The target is an SRPBCC domain-containing protein from Actinacidiphila.

Target sequence: MTSDNSYTKTLSLAATREEVFAALTDPDQVTAWWSAKSTTGSGETGGELQITFGTEEQPTVMRVLAAHRPDVVVWEVTSSPLIPDWEGTRPTFTMTTTDGGCRLDFTHHGLVPTLECFELCNVDWRRFLVRLGAHAEQHG

Starting binder sequence: MELEELKKEFEKLVKKIEYLYKEAIKRNNKKGLKDYEKALRYFRYIVIRFDGNPEAYKVAIKLFRKFVKRLEKYLKNQ

Here is the predicted structure of the unmutated complex.
Amino acid sequence: MTSDNSYTKTLSLAATREEVFAALTDPDQVTAWWSAKSTTGSGETGGELQITFGTEEQPTVMRVLAAHRPDVVVWEVTSSPLIPDWEGTRPTFTMTTTDGGCRLDFTHHGLVPTLECFELCNVDWRRFLVRLGAHAEQHG
Amino acid sequence: MELEELKKEFEKLVKKIEYLYKEAIKRNNKKGLKDYEKALRYFRYIVIRFDGNPEAYKVAIKLFRKFVKRLEKYLKNQ
């Protein structure tokens, strides 16, 4: 699936690809960098992550379409109680080794400027991708 | 605009949306009721994820002004 206007962000990180991959596939690490209340399930290919934010009883649910260690993680949002526009979209993380550590290329396929949530989600992802990077760098 | 002023402006918009929701209920306006459900989800998202974030409140105000205008339109077109 390809979308011309999907949200993208690139970060240069001191963490290795393996450290970023772990941050995306370990439920406890997802909880930490995303400031969730809890995350359960499996971050491996074919698994499902259930991420609970704040006081919400219903989790945001990510089906893990691909977790190809150490360089690709693809989620599909199957349930998004807080942001219904996310349902069916695909947060996609690609990690490439660099001299300083890792380049993270993030694309949220389907998160496009015509969605009502786009500007708010832009603020959200800018903040939390930085936290993901900082988390991975500290756990390396 | 300071964070407190942004919060006050956002709260005014939320109160206006709640008023328009009550009007949608009285008129059984399906578009208005559905649009309120969407606004309520964004309200929870903002409160849960963005408390204390001025940039997020500026974006939230812009979004909620859009909800107010759309709810008013739905009620007028009934």

All structures and effects on binding described here come from computation, not experiment.

In step 1, the binder mutations R49K/E55F are predicted to destabilize the complex greatly. R49, on helix 2, lies against target F53 and F128, forms a salt bridge with target D124 and hydrogen bonds to the backbone of target W34. Lysine keeps F53 and D124 but no longer engages W34 or F128. On helix 3, F55 still touches target V123 but cannot retain the glutamate's salt bridge to target R126. Either mutation could be responsible, and the starting design remains the running best.

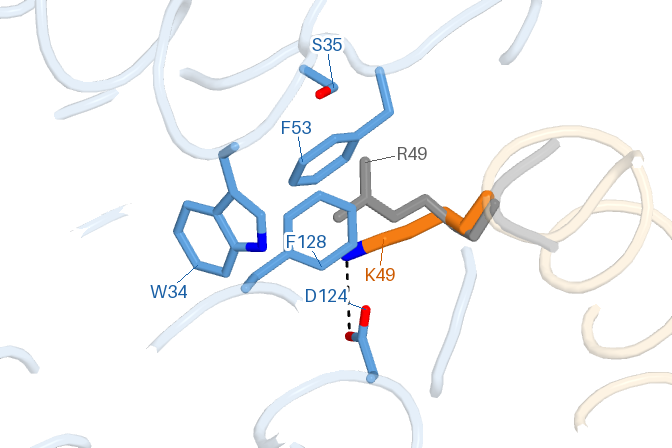
R49K is shown with target W34, F53, D124 and F128, with the old side chain in gray, the new one in orange and target residues in blue. Dashes in these pictures mark polar contacts in a single prediction; the text counts only contacts that most of the models share.

Step 2, D51E, leaves predicted stability essentially unchanged. Neither acid makes a steady target contact from this binder loop, so the extra methylene has no evident partner. D51 stays.

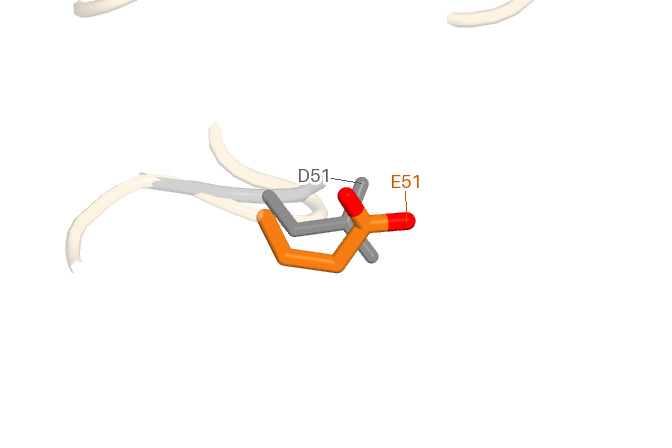
The D51E site is shown, with no target residue near enough to be drawn.

R49N, in step 3, is predicted to destabilize the complex. The binder backbone still hydrogen bonds to target R127, but the side-chain contacts with target W34, F53, D124 and F128 disappear. Asparagine is probably too short and polar to cover the aromatic rings as the arginine's long chain does.

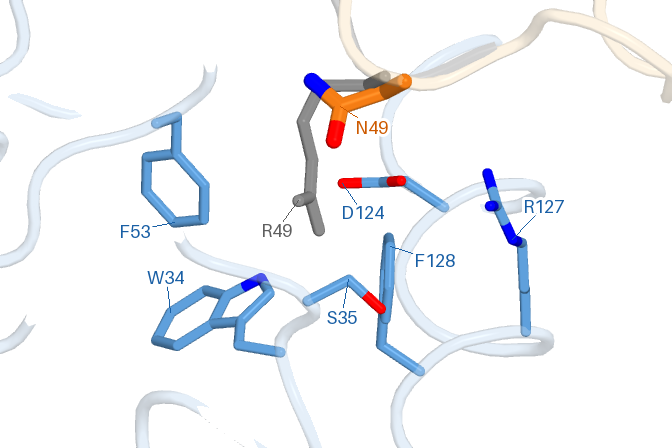
R49N is shown with target W34, F53, D124, R127 and F128.

Step 4 introduces Y45Q, which is also predicted to destabilize the complex. Y45, on binder helix 2, rests against target L82, I83, L120 and D124 and hydrogen bonds to D124. Glutamine retains only I83 and L120, and binder R49 loses its contacts with target W34, R127 and F128. The tyrosine appears both to fill a hydrophobic patch and to support its neighbor.

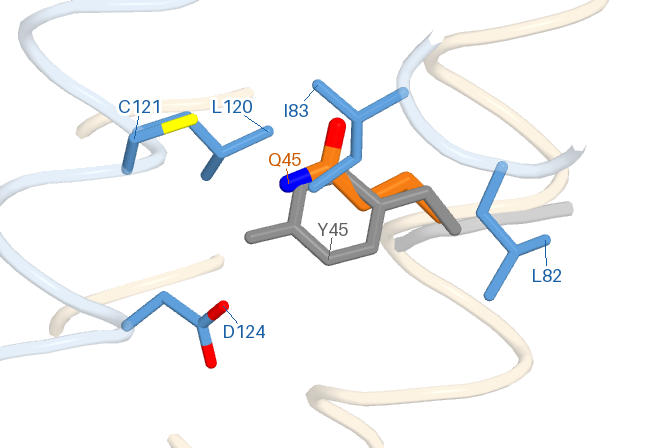
Y45Q is shown with target L82, I83, L120 and D124.

The prediction for R70H, in step 5, is a less stable complex. R70, on binder helix 3, forms a salt bridge with target E116, whereas the shorter, mostly neutral histidine makes no steady contact. Binder R49 also trades its hydrogen bond to target W34 for packing against it. The lost ion pair may contribute in this design, but it need not be the whole cause.

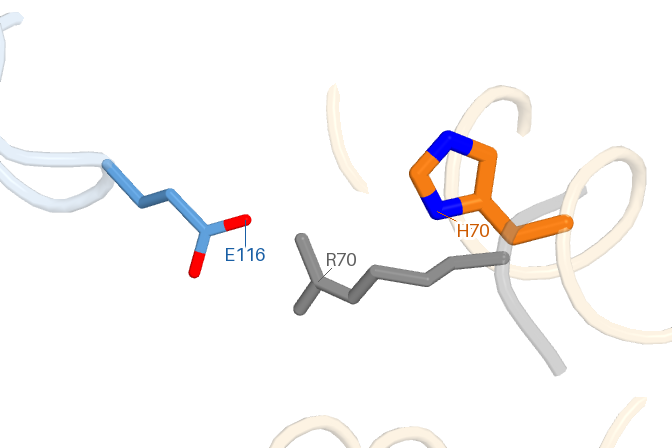
R70H is shown with target E116.

In step 6, R49A is predicted to destabilize the complex. As with asparagine, only the binder backbone's hydrogen bond to target R127 survives at this position. A new contact between binder I48 and target G54 does not make up the difference, which again suggests that position 49 needs enough reach to meet target F53 and F128.

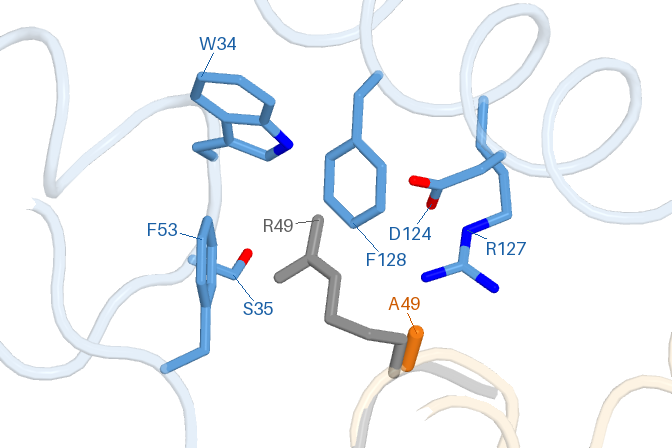
R49A is shown with target W34, F53, D124, R127 and F128.

A large destabilization is predicted for L63I/R70Y in step 7. Both positions lie on binder helix 3. L63 only grazes target E116, and isoleucine instead meets target L120, while Y70 gives up the E116 salt bridge without finding another partner. A β-branched residue may suit the helix less well, but the contacts do not explain the size of the loss or divide it between the mutations.

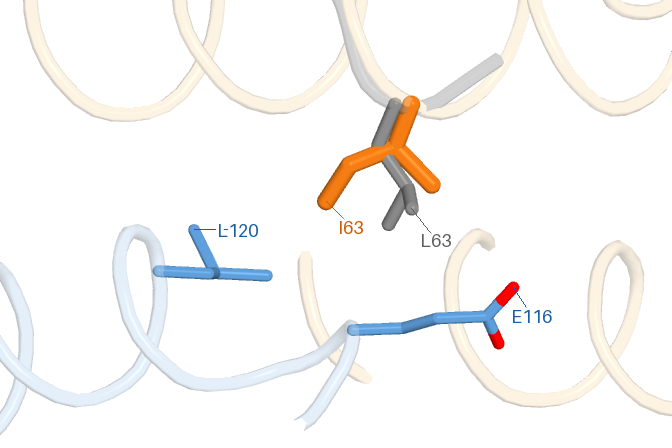
L63I is shown with target E116 and L120.

Step 8, R44E/I46H on binder helix 2, is predicted to destabilize the complex severely. Reversing the charge at position 44 removes a salt bridge to target E56 and leaves the glutamate just brushing target L82. H46 still meets target L120, but offers a polar ring where isoleucine offered hydrocarbon. Binder Y45 also loses target L120, and binder I48 loses target L82. Both substitutions look chemically unfavorable, though neither is tested alone.

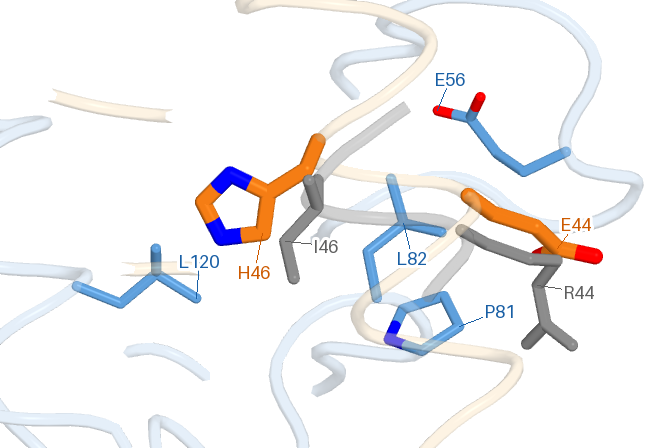
R44E/I46H is shown with target E56, P81, L82 and L120.

In step 9, F50A/A56T is predicted to stabilize the complex. F50, at the end of binder helix 2, lies against target L120, V123 and D124, and alanine gives up these contacts. On helix 3, A56 is only loosely near the target, whereas threonine hydrogen bonds to target D124. Binder R49 loses its salt bridge to that aspartate but gains a hydrogen bond to the backbone of target S35, and binder Y42 gains target L120. Removing the ring may make room for the threonine hydroxyl, although the separate contributions are unknown. Both mutations enter the running best.

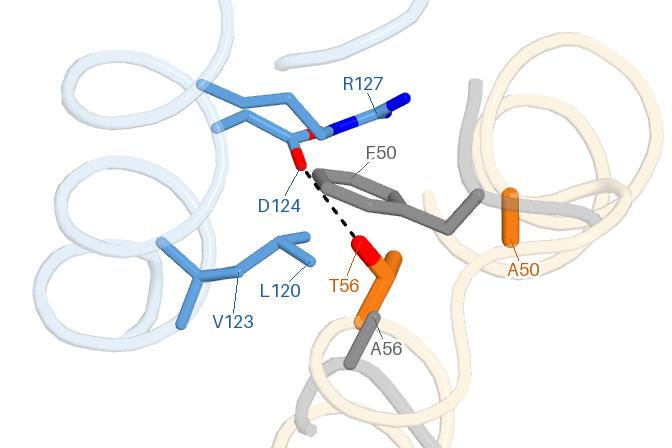
F50A/A56T is shown with target L120, V123, D124 and R127.

Y42K/E55F, in step 10, is predicted to destabilize the complex greatly. In the running best, binder Y42 sits against target I83, P84, C117 and L120 and hydrogen bonds to target D85, while binder E55 makes only marginal contact with target V123. The mutant cannot be placed reliably on the target, so its contacts are unknown. Losing the tyrosine ring is a plausible cause, but E55F also appears in step 1 and may share the responsibility.

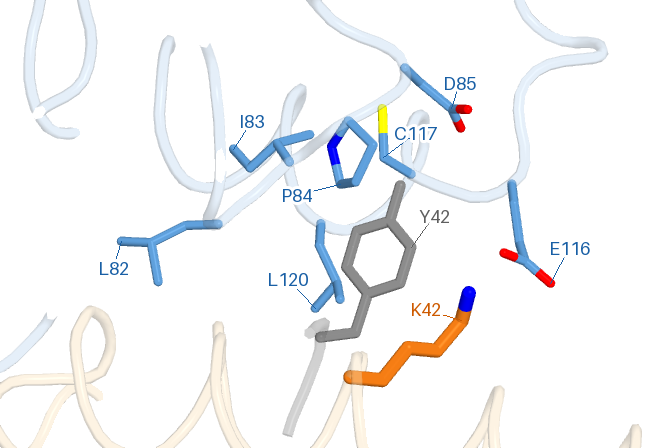
Y42K is shown with target I83, P84, D85, C117 and L120.

Step 11 combines K38G/R49V and is predicted to destabilize the complex. Glycine removes the salt bridges from binder helix 2 to target D85 and E116, and may loosen the helix. V49 keeps target F53 and F128 and the backbone hydrogen bond to target R127, but loses the hydrogen bonds to target W34 and S35. Because the aromatic contacts persist, the result does not show that a hydrophobic residue is unsuitable at position 49.

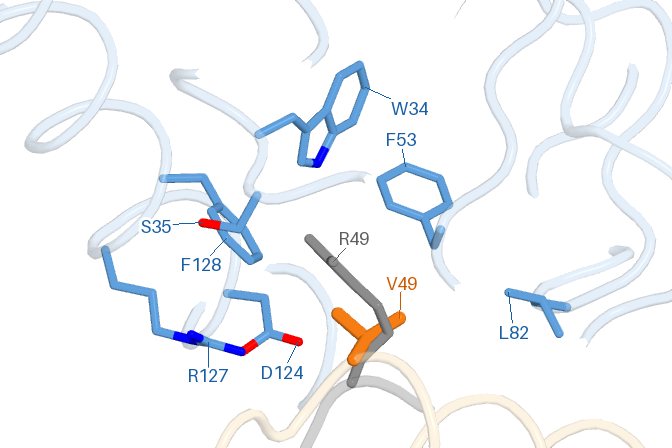
R49V is shown with target W34, S35, F53, R127 and F128.

With I48K/T56P in step 12, the complex is predicted to become less stable. Binder I48 nestles against target F53, E56 and L82, of which lysine keeps only F53. Proline removes the hydrogen bond from binder position 56 to target D124 and lies only loosely against the target helix. The loss could reflect poorer hydrophobic packing, the missing hydroxyl or both.

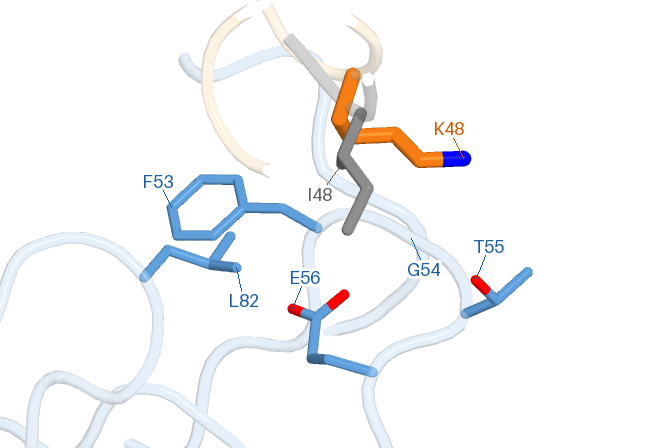
I48K is shown with target F53, E56 and L82.

Step 13, R70Q, has no appreciable predicted effect on stability. The salt bridge to target E116 is lost, while binder K38 adds packing against that residue and binder D51 pairs with target R131. The R70 ion pair thus seems dispensable in this background, and its loss alone is an uncertain explanation for steps 5 and 7. The running best keeps R70.

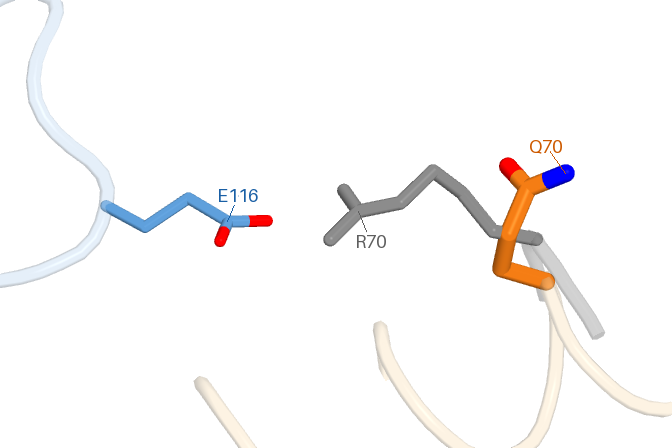
R70Q is shown with target E116.

In step 14, K38R/I46G is predicted to destabilize the complex. Arginine preserves the lysine's salt bridges to target D85 and E116. Glycine, however, removes the packing of binder position 46 against target L120, and binder T56 loses its hydrogen bond to target D124. The contacts make I46G the likelier cause, as does glycine's low helix propensity, but it is not tested separately.

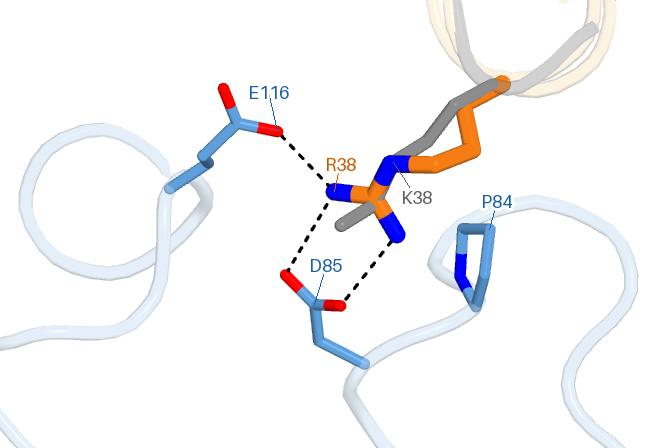
K38R is shown with target P84, D85 and E116.

R49M, in step 15, is predicted to stabilize the complex. Methionine gives up the hydrogen bonds to target W34 and S35 but keeps target F53 and F128 and the backbone hydrogen bond to target R127. Binder D51 gains a salt bridge to target R131, and binder T56 adds packing against target D124 and a hydrogen bond to R127. With the R49 salt bridge to D124 already gone since step 9, a long, neutral chain probably covers the rings without the cost of placing a charge among them. The running best now includes R49M.

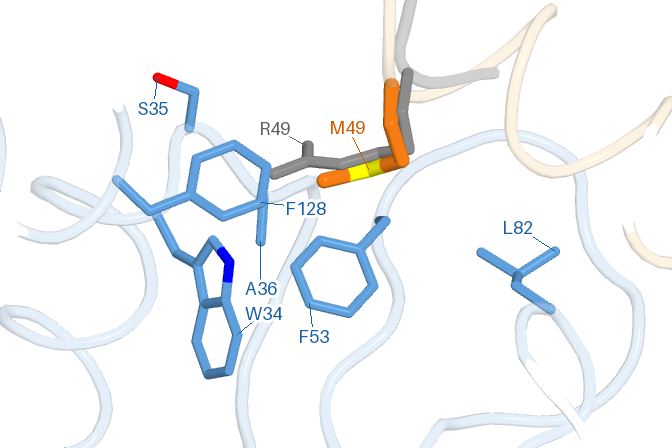
R49M is shown with target W34, S35, F53 and F128.

For step 16, Y42E/Y45F on binder helix 2, the prediction is strong destabilization. E42 loses the tyrosine's packing and hydrogen bond and brings a negative charge close to target D85. F45 retains target L82, I83 and L120 but, lacking the hydroxyl, no longer engages target D124. Repulsion and lost packing at position 42 may dominate, though the cost of Y45F alone is unknown.

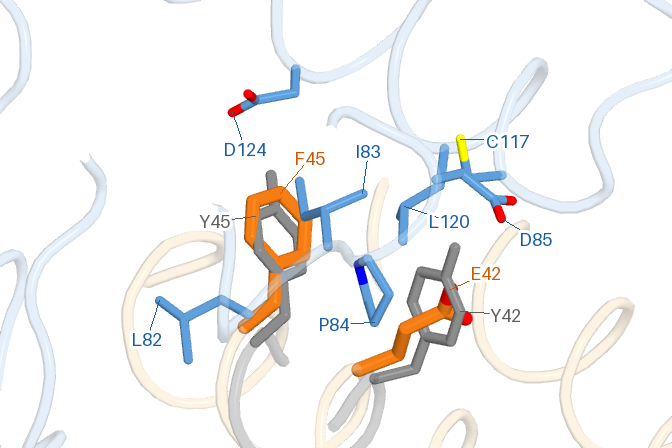
Y42E/Y45F is shown with target L82, I83, P84, D85, L120 and D124.

Step 17 introduces V59A, which is predicted to stabilize the complex. On binder helix 3, alanine keeps the valine's contacts with target E119 and L120 and drops target V123, while binder K38 gains target P84. These changes do not clearly explain the gain. The smaller, helix-favoring residue may let binder and target settle together more easily. V59A joins the running best.

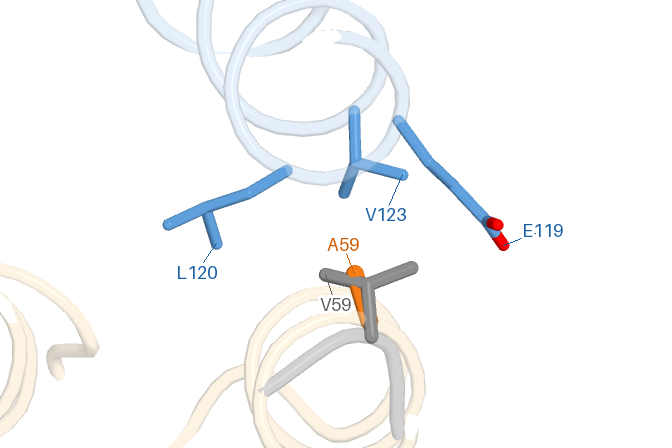
V59A is shown with target E119, L120 and V123.

In step 18, M49G is predicted to destabilize the complex. The binder backbone still hydrogen bonds to target R127, but the packing against target F53 and F128 is gone. Together with the asparagine and alanine variants, this suggests that the backbone bond cannot replace a side chain covering the rings.

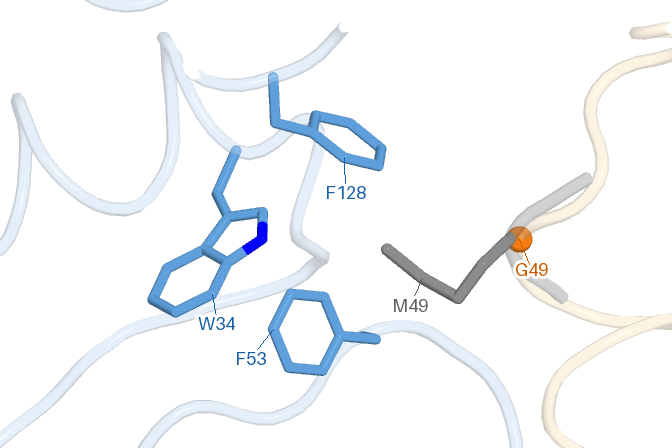
M49G is shown with target W34, F53 and F128.

Step 19 applies D51E to the running best and is predicted neither to stabilize nor to destabilize the complex noticeably. Unlike in step 2, binder D51 now pairs with target R131, and the longer glutamate reaches target R127 as well. The added salt bridge brings no clear benefit, perhaps because water competes for charges on this loop. D51 is retained.

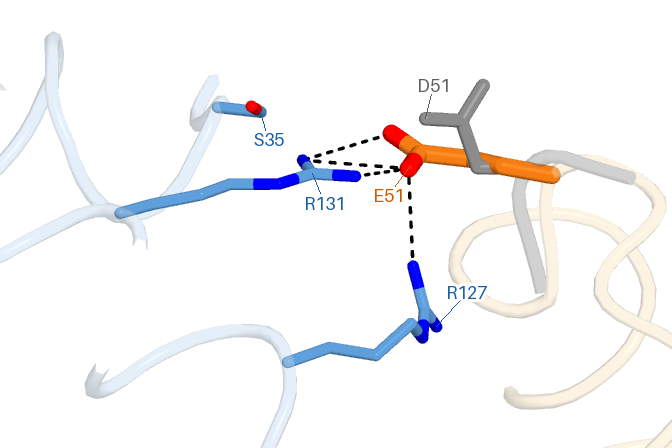
D51E is shown with target R127 and R131.

The best design overall carries R49M/F50A/A56T/V59A. Its interface is modelled with confidence, and it is predicted to form a far more stable complex than the starting design.

Final binder sequence: MELEELKKEFEKLVKKIEYLYKEAIKRNNKKGLKDYEKALRYFRYIVIMADGNPETYKAAIKLFRKFVKRLEKYLKNQ

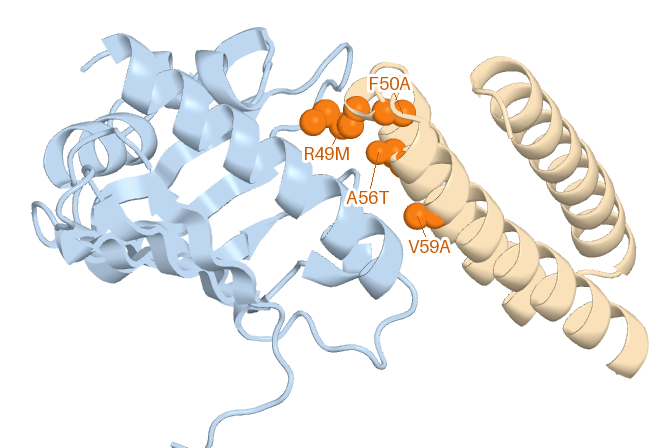
The final complex is shown with the target in pale blue, the binder in pale orange and the side chains that differ from the start as orange spheres.

Against this target, the predictions favor a largely hydrophobic face on binder helix 2. Tyrosines at 42 and 45 cover the patch around target I83 and L120 while hydrogen bonding to target D85 and D124, respectively. Binder I46 meets target L120, and binder I48 meets target F53 and L82, although the evidence for Y42, I46 and I48 comes only from paired mutations. Position 49 does best with a long, neutral side chain against target F53 and F128, with methionine the preferred residue among those tried.

Facing the target helix that carries L120 and D124, the predictions favor small binder residues: alanine at 50 together with a hydrogen-bonding threonine at 56, and alanine at 59. Around this core, binder K38, R41, K62 and R70 complement target acids, and binder D51 pairs with target R131. Individual salt bridges are a weak guide, since removing the one at 70 with glutamine or adding one at 51 changes little.

The predictions disfavor glycine, alanine or asparagine at binder position 49, glutamine at 45 and histidine at 70. With less certainty, they also argue against charged residues at 42 or 48, an acid at 44, histidine at 46, phenylalanine at 55, and glycine or proline at contact positions within the helices.